# Mutating an antibody against a CARDB domain-containing protein

The target, a CARDB domain-containing protein from Pseudomonadota: MASGTLGQADLAATTNTAVYTVPAGKVASFNVNVLNRTTSNVTVRMAISATSSPTNSEFLEYEATVPANGVMERTGLVASAGKNLVIYASSTGVSVNVFGFEE

The starting antibody Fv, numbered sequentially along each chain: VH: EVQLQQFGAELVKPGASVKISCKASGYTFTNYFMDWVKQSHGKSLEWIGDITSRAGYAVYNQKFKGKATLTVDKSSSTAYMELRSLTSEDTAIYYCARPGNYGMDHWGQGTSVTVSS VL: DIVMTQSPSSLSVSAGEKVTMSCKSSQSLLYDFGDDNALAWYQQKPGQPPKLLISGASTRASGVPDRFTGSGSGTDFTLTISSVQAEDLAVYYCQNNDGGQKTFGAGTKLELK

Predicted starting complex, target first:
């Protein structure tokens, strides 16, 4: 059973990134922290999806603004085996950290 | 600088298996899925499946369940596809591709698999 | 599965001409937000792997010339080449990227006279 940091990424611009995948046979409970390290606003998409191409119902955030030097945090997320935390940022300079546990 | 390296050609007999590789460089391998695509000569492209590079969790096109097995080796940043029980219908070029924002933004050069009796 | 239908199957044109090709999906590929569609266009030149031209129905991939324009929404999509050049000889494929299954059209082959 893993606990603590489950995923980390420095995002590429305009690309869906699978920052965390729930392993086979597990359920994960986790929080996501998104940091904009830049001096400009960025927009972010966040989804829990089985694929790299999230559908409408899978998004948690779609084009949400993270202010310059700001943070967006989503807590209390639960996902089953084979689901991915898929995150997209409009520019580089965005850090994503996923914390939690798998059981 | 993103590169997906595949090697050229495999000639195999019916009933055999083949395992082809796709070595990724120029990006953080574990942050992306890897997709596999089949192209038979003179035919369109068929999606085989994808695999998460982080956890090795694969999702398959139903047509290829039982035919293809996708795996990854995180330490070498390499994705693999094994094709089993080969027949002439499996003769094709097989590409690995990295999906981005609603499209596969980088492709390997393809591995040509020829199944001959 | 979502069926992708491309037409025409082939085109033969002279350099400098405008070319339009169609891609239709059996289900809507439109997302409610941002007017994005889960539709990509690829160019495949002879002997080469496919190359992404357009994602989201209308967004050019990096390095793709301005003469390539993707348009349409929902179920009907169009790729336009405003002034065909010799290096545009290729097969053009559309692909849905919606949901867990990805499907390609049969392609439109562009030939130059």
């Amino acid at each position: 059973m893993a606990s603590g940091t489950l995923g980390q990424a420095d995002l590429a611009a305009t690309t869906n990134t699978a920052v965390y995948t729930v392993p086979a046979g597990k359920v994960a409970s986790f929080n996501v922290n998104v940091l904009n390290r830049t001096t400009s606003n960025v927009t972010v998409r966040m989804a829990i999806s089985a694929t790299s191409s999230p559908t409408n119902s899978e998004f948690l955030e779609y084009e949400a603004t993270v202010p310059a030097n700001g943070v967006m945090e989503r807590t209390g997320l639960v996902a089953s085996a084979g689901k991915n935390l898929v995150i997209y940022a409009s520019s580089t300079g965005v850090s994503v950290n996923v914390f939690g546990f798998e059981e | 600088e993103v590169q997906l390296q595949q090697f050229g050609a495999e000639l195999v007999k019916p009933g055999a298996s083949v395992k082809i590789s796709c070595k990724a460089s120029g990006y953080t391998f574990t942050n992306y899925f890897m997709d596999w695509v089949k192209q038979s000569h003179g035919k369109s492209l068929e999606w085989i499946g994808d695999i998460t590079s982080r956890a090795g969790y694969a999702v398959y096109n139903q047509k290829f369940k039982g035919k293809a097995t996708l795996t990854v080796d995180k330490s070498s940043s390499t994705a693999y596809m094994e094709l089993r029980s080969l027949t002439s219908e499996d003769t094709a070029i097989y590409y690995c591709a990295r999906p981005g924002n609603y499209g596969m933004d980088h492709w390997g050069q393809g591995t040509s698999v020829t199944v001959s009796s | 599965d979502i069926v992708m239908t491309q037409s025409p199957s082939s085109l033969s044109v002279s350099a400098g001409e405008k070319v339009t090709m169609s891609c239709k999906s059996s289900q809507s590929l439109l997302y409610d937000f941002g007017d994005d569609n889960a539709l990509a266009w690829y160019q495949q030149k002879p002997g080469q792997p496919p190359k992404l031209l357009i994602s989201g129905a209308s967004t050019r991939a990096s390095g793709v010339p301005d003469r390539f324009t993707g348009s349409g929404s929902g179920t009907d999509f169009t790729l336009t080449i405003s002034s065909v050049q010799a290096e545009d000889l290729a097969v053009y494929y559309c692909q849905n990227n919606d949901g867990g299954q990805k499907t390609f059209g049969a392609g439109t082959k562009l030939e130059l006279k």

All structures, and all judgments of whether a mutation raises, lowers or preserves binding, are computed rather than measured.

## Heavy N31L, Y32W and G100A

What happens when two CDR-H1 residues and a CDR-H3 glycine all grow? Predicted binding is sharply reduced, and the mutations are dropped. Originally, heavy Asn31 rests against target Thr17 and pairs backbones with Ala18, heavy Tyr32 meets target Thr15, and heavy Gly100 lies close by. The candidate cannot be placed reliably, so no single cause stands out.

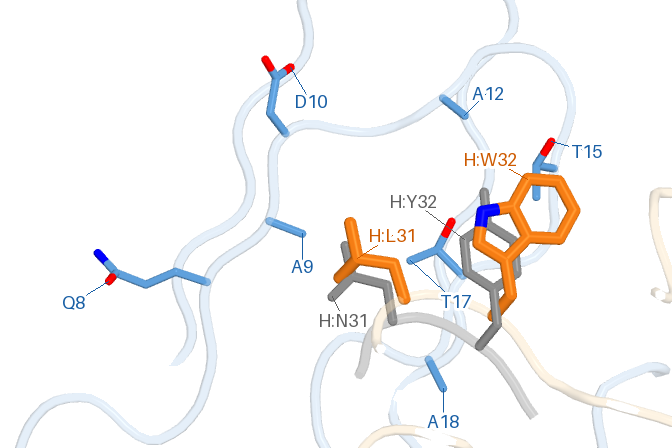
Heavy N31L and Y32W near target Thr15, Thr17 and Ala18, with old side chains gray, new ones orange and target residues blue. Each close-up shows one of several predicted models, with close polar atoms joined by dashes; the text goes by what most predictions agree on, which may be fewer bonds.

## Heavy F33Y

How much does one added hydroxyl in CDR-H1 matter? The modelled interaction gets much weaker, so heavy Phe33 stays. Its ring sits against target Ala18, Thr51, Ser52 and Asn84, whereas the tyrosine candidate has no dependable placement. The site may lack room or a hydrogen-bonding partner for the hydroxyl.

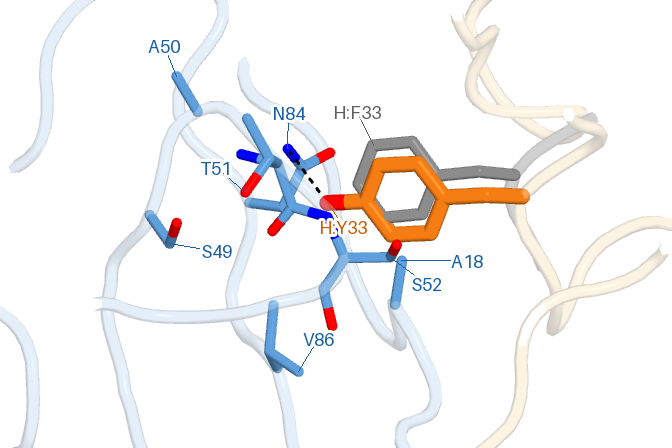
Heavy F33Y beside target Ala18, Thr51, Ser52 and Asn84.

## Heavy Y32L

What does leucine do in place of this CDR-H1 ring? It is predicted to destabilize the complex and is discarded. Leucine's position is uncertain, but a branched side chain may cover target Thr15 less well than tyrosine's flat face.

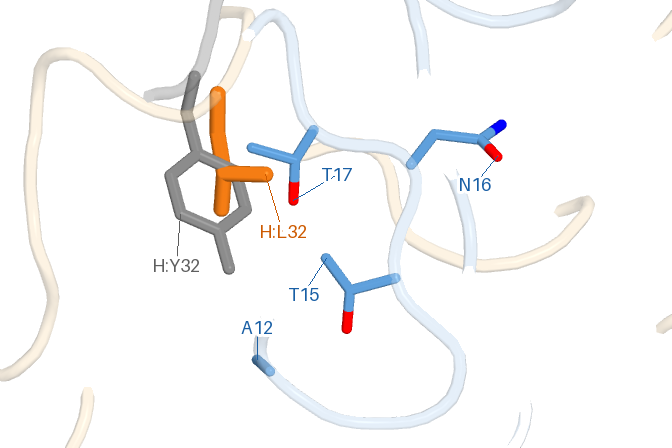
Heavy Y32L near target Ala12 and Thr15.

## Heavy V59Y and Y102W, light N97D

How do larger rings in CDR-H2 and CDR-H3 combine with an acid in CDR-L3? Predicted binding is essentially unchanged, and the starting design remains. Heavy Tyr59 reaches target Thr51, and light Asp97 adds a hydrogen bond to target Ser53. Heavy Trp102, however, gives up tyrosine's contact with target Ser53 and its bond to the Pro54 backbone. Gains and losses may cancel.

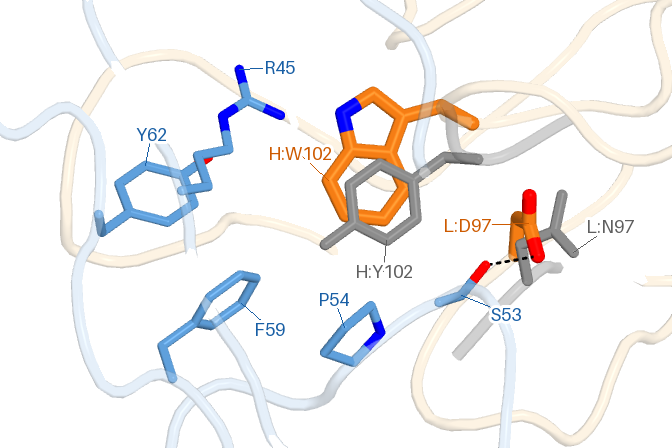
Heavy Y102W and light N97D near target Arg45, Ser53 and Pro54.

## Heavy Y102R

What about a positive charge at that CDR-H3 position? The modelled interaction gets stronger, making this the best design so far. The contacts do not readily explain why: arginine loses tyrosine's hold on target Ser53 and Pro54 and approaches the like-charged Arg45, whose salt bridge with light Asp36 disappears. Gains elsewhere may compensate, as heavy Phe33 reaches target Ala50 and light Lys102 hydrogen-bonds to target Ser52.

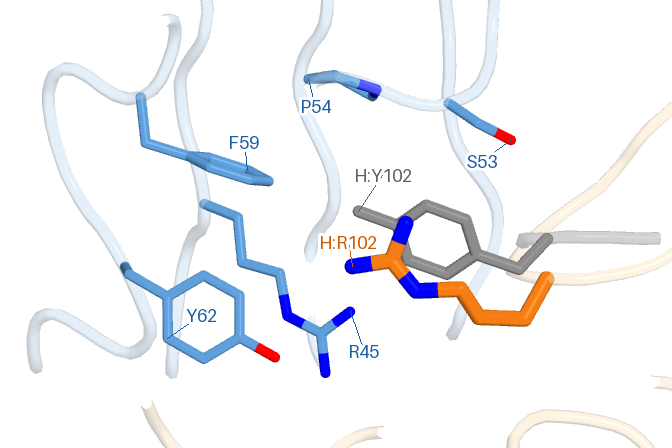
Heavy Y102R near target Arg45, Ser53 and Pro54.

## Heavy Y57K

How does lysine compare with tyrosine in CDR-H2? Predicted binding is reduced, and tyrosine stays. The ring lies against target Ala24, Ala81 and Gly82 and hydrogen-bonds to the Ala24 backbone, while lysine only grazes Gly82. The new contacts made by heavy Phe33 and light Lys102 also vanish. In this setting, lysine seems to offer little in return.

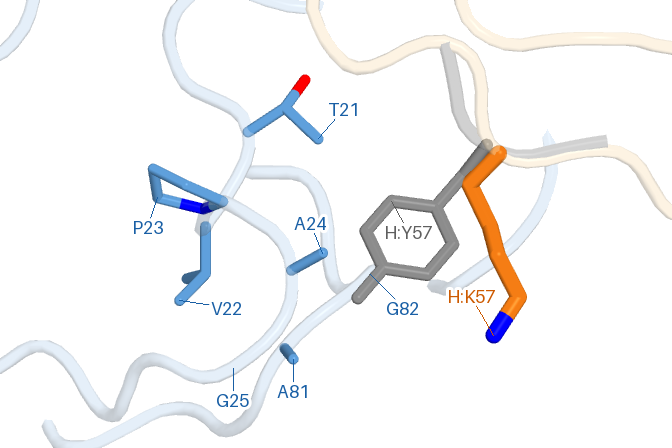
Heavy Y57K near target Ala24, Ala81 and Gly82.

## Heavy N31K, Y32R and Y57L

What if CDR-H1 gains two positive charges while CDR-H2 takes a leucine? The combination is predicted to destabilize the complex and is set aside. Heavy Lys31 keeps the backbone bond to target Ala18 but leaves Thr17, heavy Arg32 hydrogen-bonds to target Thr15 instead of lying against it, and heavy Leu57 retains only target Gly82. Lost packing may outweigh the new hydrogen bonds.

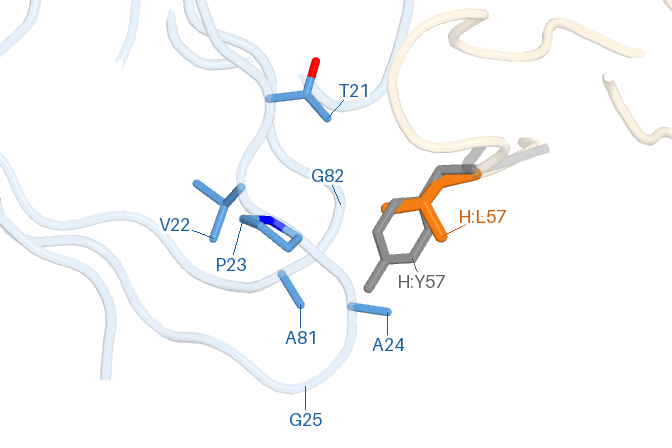
Heavy Y57L near target Ala24, Ala81 and Gly82.

## Light D98Y

What follows when a CDR-L3 aspartate becomes tyrosine? Predicted binding is improved, and the mutation is carried forward. Aspartate has no lasting contact, but tyrosine settles against target Thr55 and hydrogen-bonds to both the backbone and side chain of Asn56. Light Tyr31 also reaches target Phe59. A ring with a polar tip appears well suited to this uncharged, polar patch.

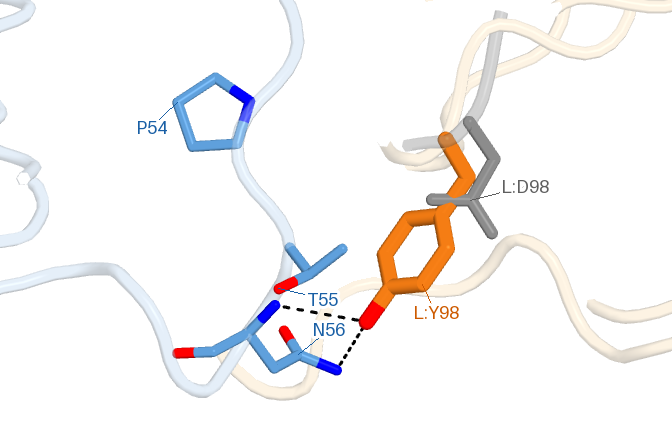
Light D98Y beside target Pro54, Thr55 and Asn56.

## Heavy Y57K and G100S, light G100E

How does the CDR-H2 lysine fare alongside replacements for a glycine in each CDR3? The modelled interaction gets stronger, and all three mutations join the best design so far. Where the glycines hardly engage, heavy Ser100 hydrogen-bonds to the backbone of target Thr14 and light Glu100 leans on target Thr51. Heavy Lys57 leaves tyrosine's patch for target Thr21, and heavy Asn31 shifts its hydrogen bonding from target Ala18 to Asp10 and Thr17. Since Y57K alone was unfavorable earlier, its companions or the changed setting probably matter.

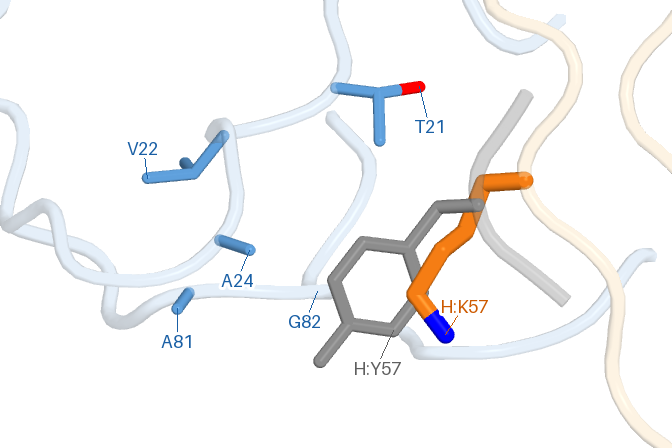
Heavy Y57K near target Thr21, Ala24 and Gly82.

## Heavy R102T, light L30H and G99L

What comes of a smaller CDR-H3 residue, a CDR-L1 histidine and a bulkier CDR-L3 residue? Predicted binding is greatly reduced, and none is kept. Beforehand, heavy Arg102 hydrogen-bonds to target Tyr62, while the backbones of light Leu30 and Gly99 bond to target Asn56 and Ser53, respectively. Afterward, the arrangement is too uncertain to read. Crowding at the glycine is one possible cause.

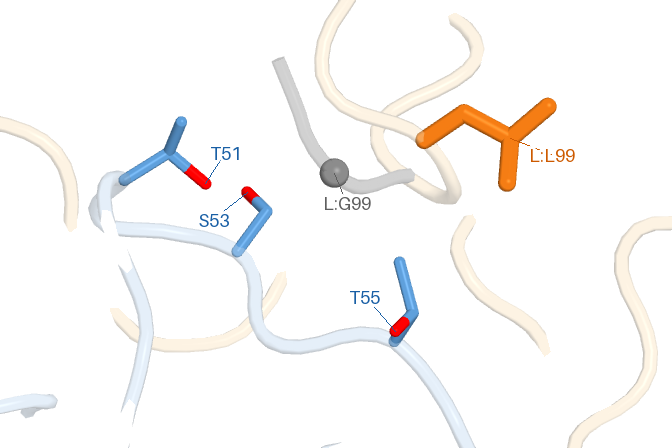
Light G99L near target Thr51, Ser53 and Thr55.

## Heavy R102Y, light G34S and N97L

What if CDR-H3 regains its tyrosine as CDR-L1 takes a serine and CDR-L3 a leucine? The trio is predicted to stabilize the complex and becomes the best design so far. Heavy Tyr102 keeps arginine's hydrogen bond to target Tyr62 without placing a positive charge near Arg45. Light Ser34 also touches target Tyr62, which glycine does not steadily reach, and light Leu97 bonds to target Ser53 through its backbone. Charge relief and a closer fit may both help, but the credit cannot be divided.

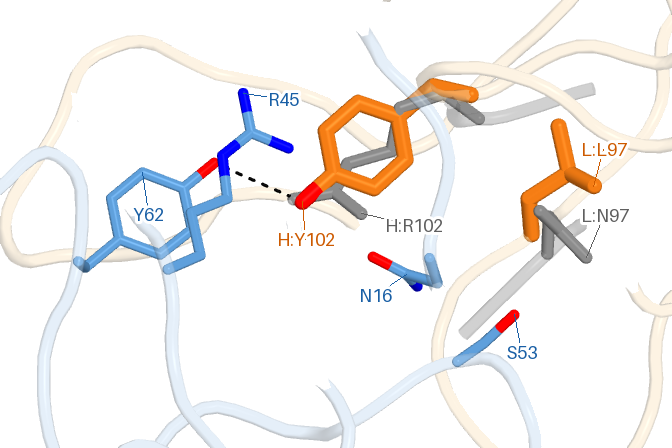
Heavy R102Y and light N97L near target Arg45, Ser53 and Tyr62.

## Heavy Y32F

What does removing this CDR-H1 hydroxyl do? Predicted binding holds about steady, and tyrosine is retained. Both rings lie against target Ala12 and Thr15. Together with the earlier leucine result, this suggests that the ring matters more than its hydroxyl.

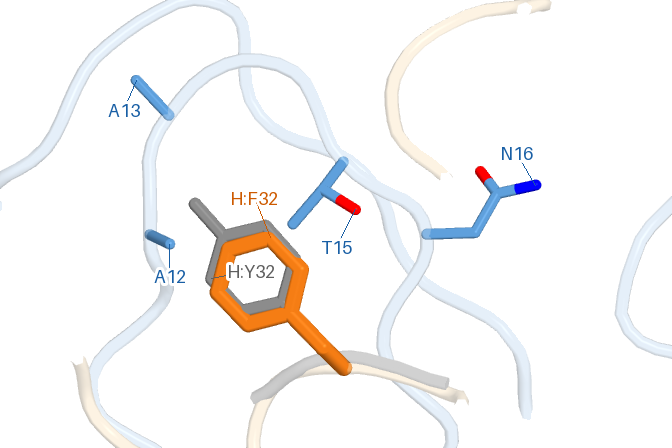
Heavy Y32F beside target Ala12 and Thr15.

## Heavy P99E and Y102F, light L30M

How do glutamate and phenylalanine in CDR-H3 work with methionine in CDR-L1? The modelled interaction stays about as strong, so nothing is adopted. Heavy Glu99 preserves proline's backbone bond to target Thr15 and adds a bond to Ser52, but heavy Asp50 loses its own bond to that serine. Heavy Phe102 cannot hydrogen-bond to target Tyr62, and light Met30, like leucine, only skims target Asn56. The exchange looks roughly even.

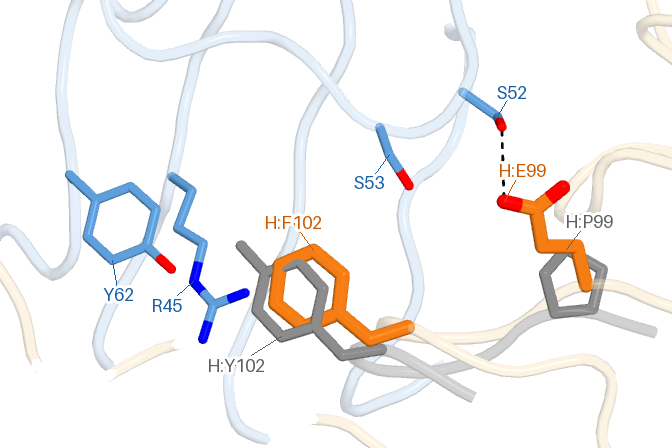
Heavy P99E and Y102F near target Ser52 and Tyr62.

## Heavy Y32R, light D36F and G99N

What results from arginine in CDR-H1, phenylalanine in CDR-L1 and asparagine in CDR-L3? The modelled interaction gets far weaker, and the candidate is dropped. Heavy Arg32 keeps target Thr15 but loses Ala12. Light Phe36 forfeits aspartate's salt bridge with target Arg45, present again in the best design so far, and its hydrogen bond to Tyr62. Light Asn99 loses glycine's backbone pairing with target Ser53. Any of these losses could contribute.

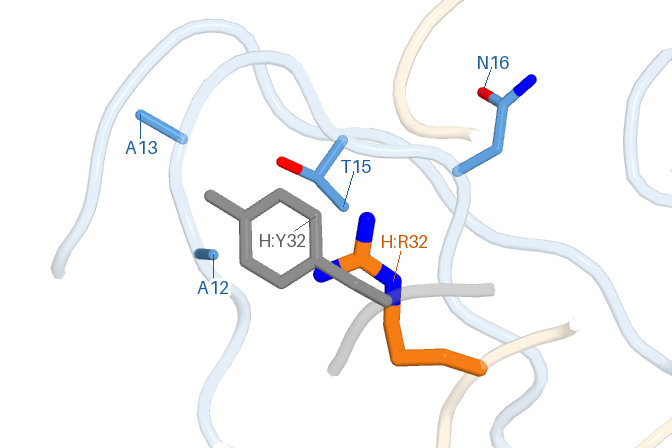
Heavy Y32R near target Ala12 and Thr15.

## Heavy N31G and S100R, light D36E

What happens with glycine in CDR-H1, arginine in CDR-H3 and a longer acid in CDR-L1? They are predicted to destabilize the complex severely and are not kept. Heavy Gly31 loses asparagine's bond to the backbone of target Asp10. Light Glu36 preserves the salt bridge and hydrogen bond but no longer lies against target Tyr62. Heavy Arg100 extends serine's reach from target Thr14 to Ala13 and Thr15. These modest shifts do not fully explain so large a drop.

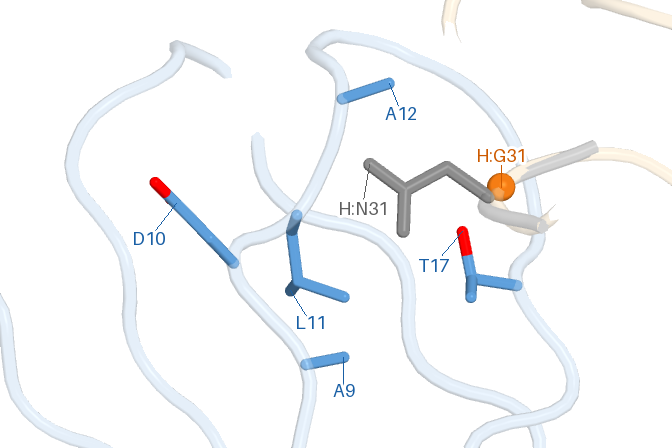
Heavy N31G near target Asp10 and Thr17.

## Heavy S100R

What does that CDR-H3 arginine do alone? Predicted binding is about unchanged, and serine stays. Arginine hydrogen-bonds to target Ala13 and Thr14 and rests on Thr15, but neighboring heavy Asn101 loses target Arg45 and Tyr88, perhaps offsetting the gain. The previous drop therefore probably involves heavy N31G, light D36E or their interplay with the arginine.

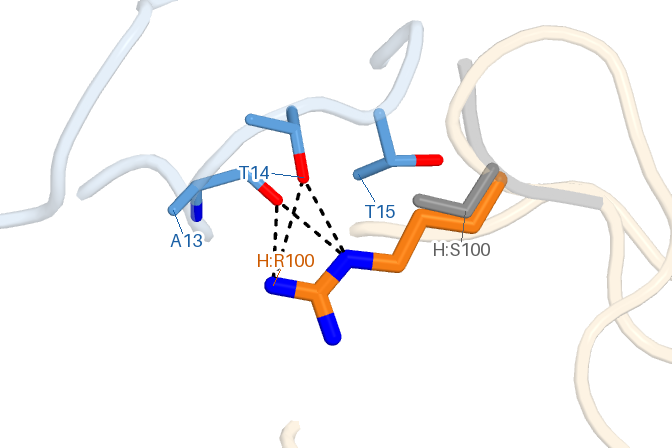
Heavy S100R beside target Ala13, Thr14 and Thr15.

## The final design and what the target wants

The best design overall carries heavy Y57K and G100S with light G34S, N97L, D98Y and G100E. Its predicted binding is greatly improved over the start, and its interface is modelled with confidence.

Its sequence: VH: EVQLQQFGAELVKPGASVKISCKASGYTFTNYFMDWVKQSHGKSLEWIGDITSRAGKAVYNQKFKGKATLTVDKSSSTAYMELRSLTSEDTAIYYCARPSNYGMDHWGQGTSVTVSS VL: DIVMTQSPSSLSVSAGEKVTMSCKSSQSLLYDFSDDNALAWYQQKPGQPPKLLISGASTRASGVPDRFTGSGSGTDFTLTISSVQAEDLAVYYCQNLYGEQKTFGAGTKLELK

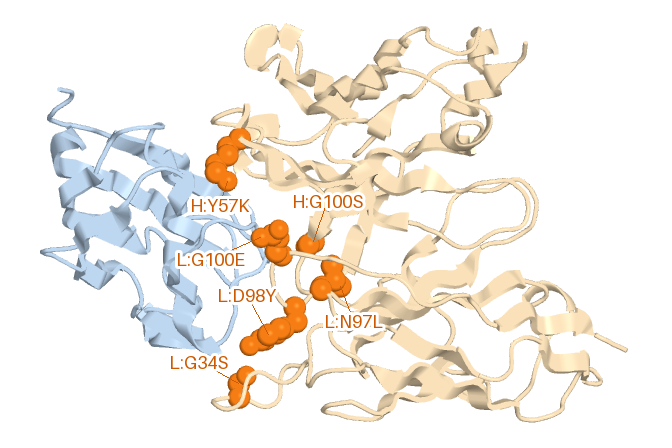
The whole final complex, with the target pale blue, the binder pale orange and side chains that differ from the start as orange spheres.

The predictions favor aromatic rings against the target's small and polar residues: tyrosine or phenylalanine at heavy 32 over target Ala12 and Thr15, phenylalanine at heavy 33 between target Ala18 and Ser52, and tyrosine at light 98 beside target Thr55 and Asn56.

The favored design also uses hydrogen bonds. Heavy Asn31 and Ser100 reach the target backbone at Asp10 and Thr14, light Gly99 pairs with target Ser53, and light Asp36 and heavy Asn101 hold target Arg45. Support for these residues comes largely from contacts and combined mutations. Heavy 57 and 102 seem to depend on their surroundings, ending as lysine near target Thr21 and tyrosine bonded to target Tyr62.

The predictions argue most directly against tyrosine at heavy 33 and leucine at heavy 32. They also suggest caution in replacing heavy Asn31, light Asp36 or light Gly99, since every candidate that changes one of them has reduced predicted binding.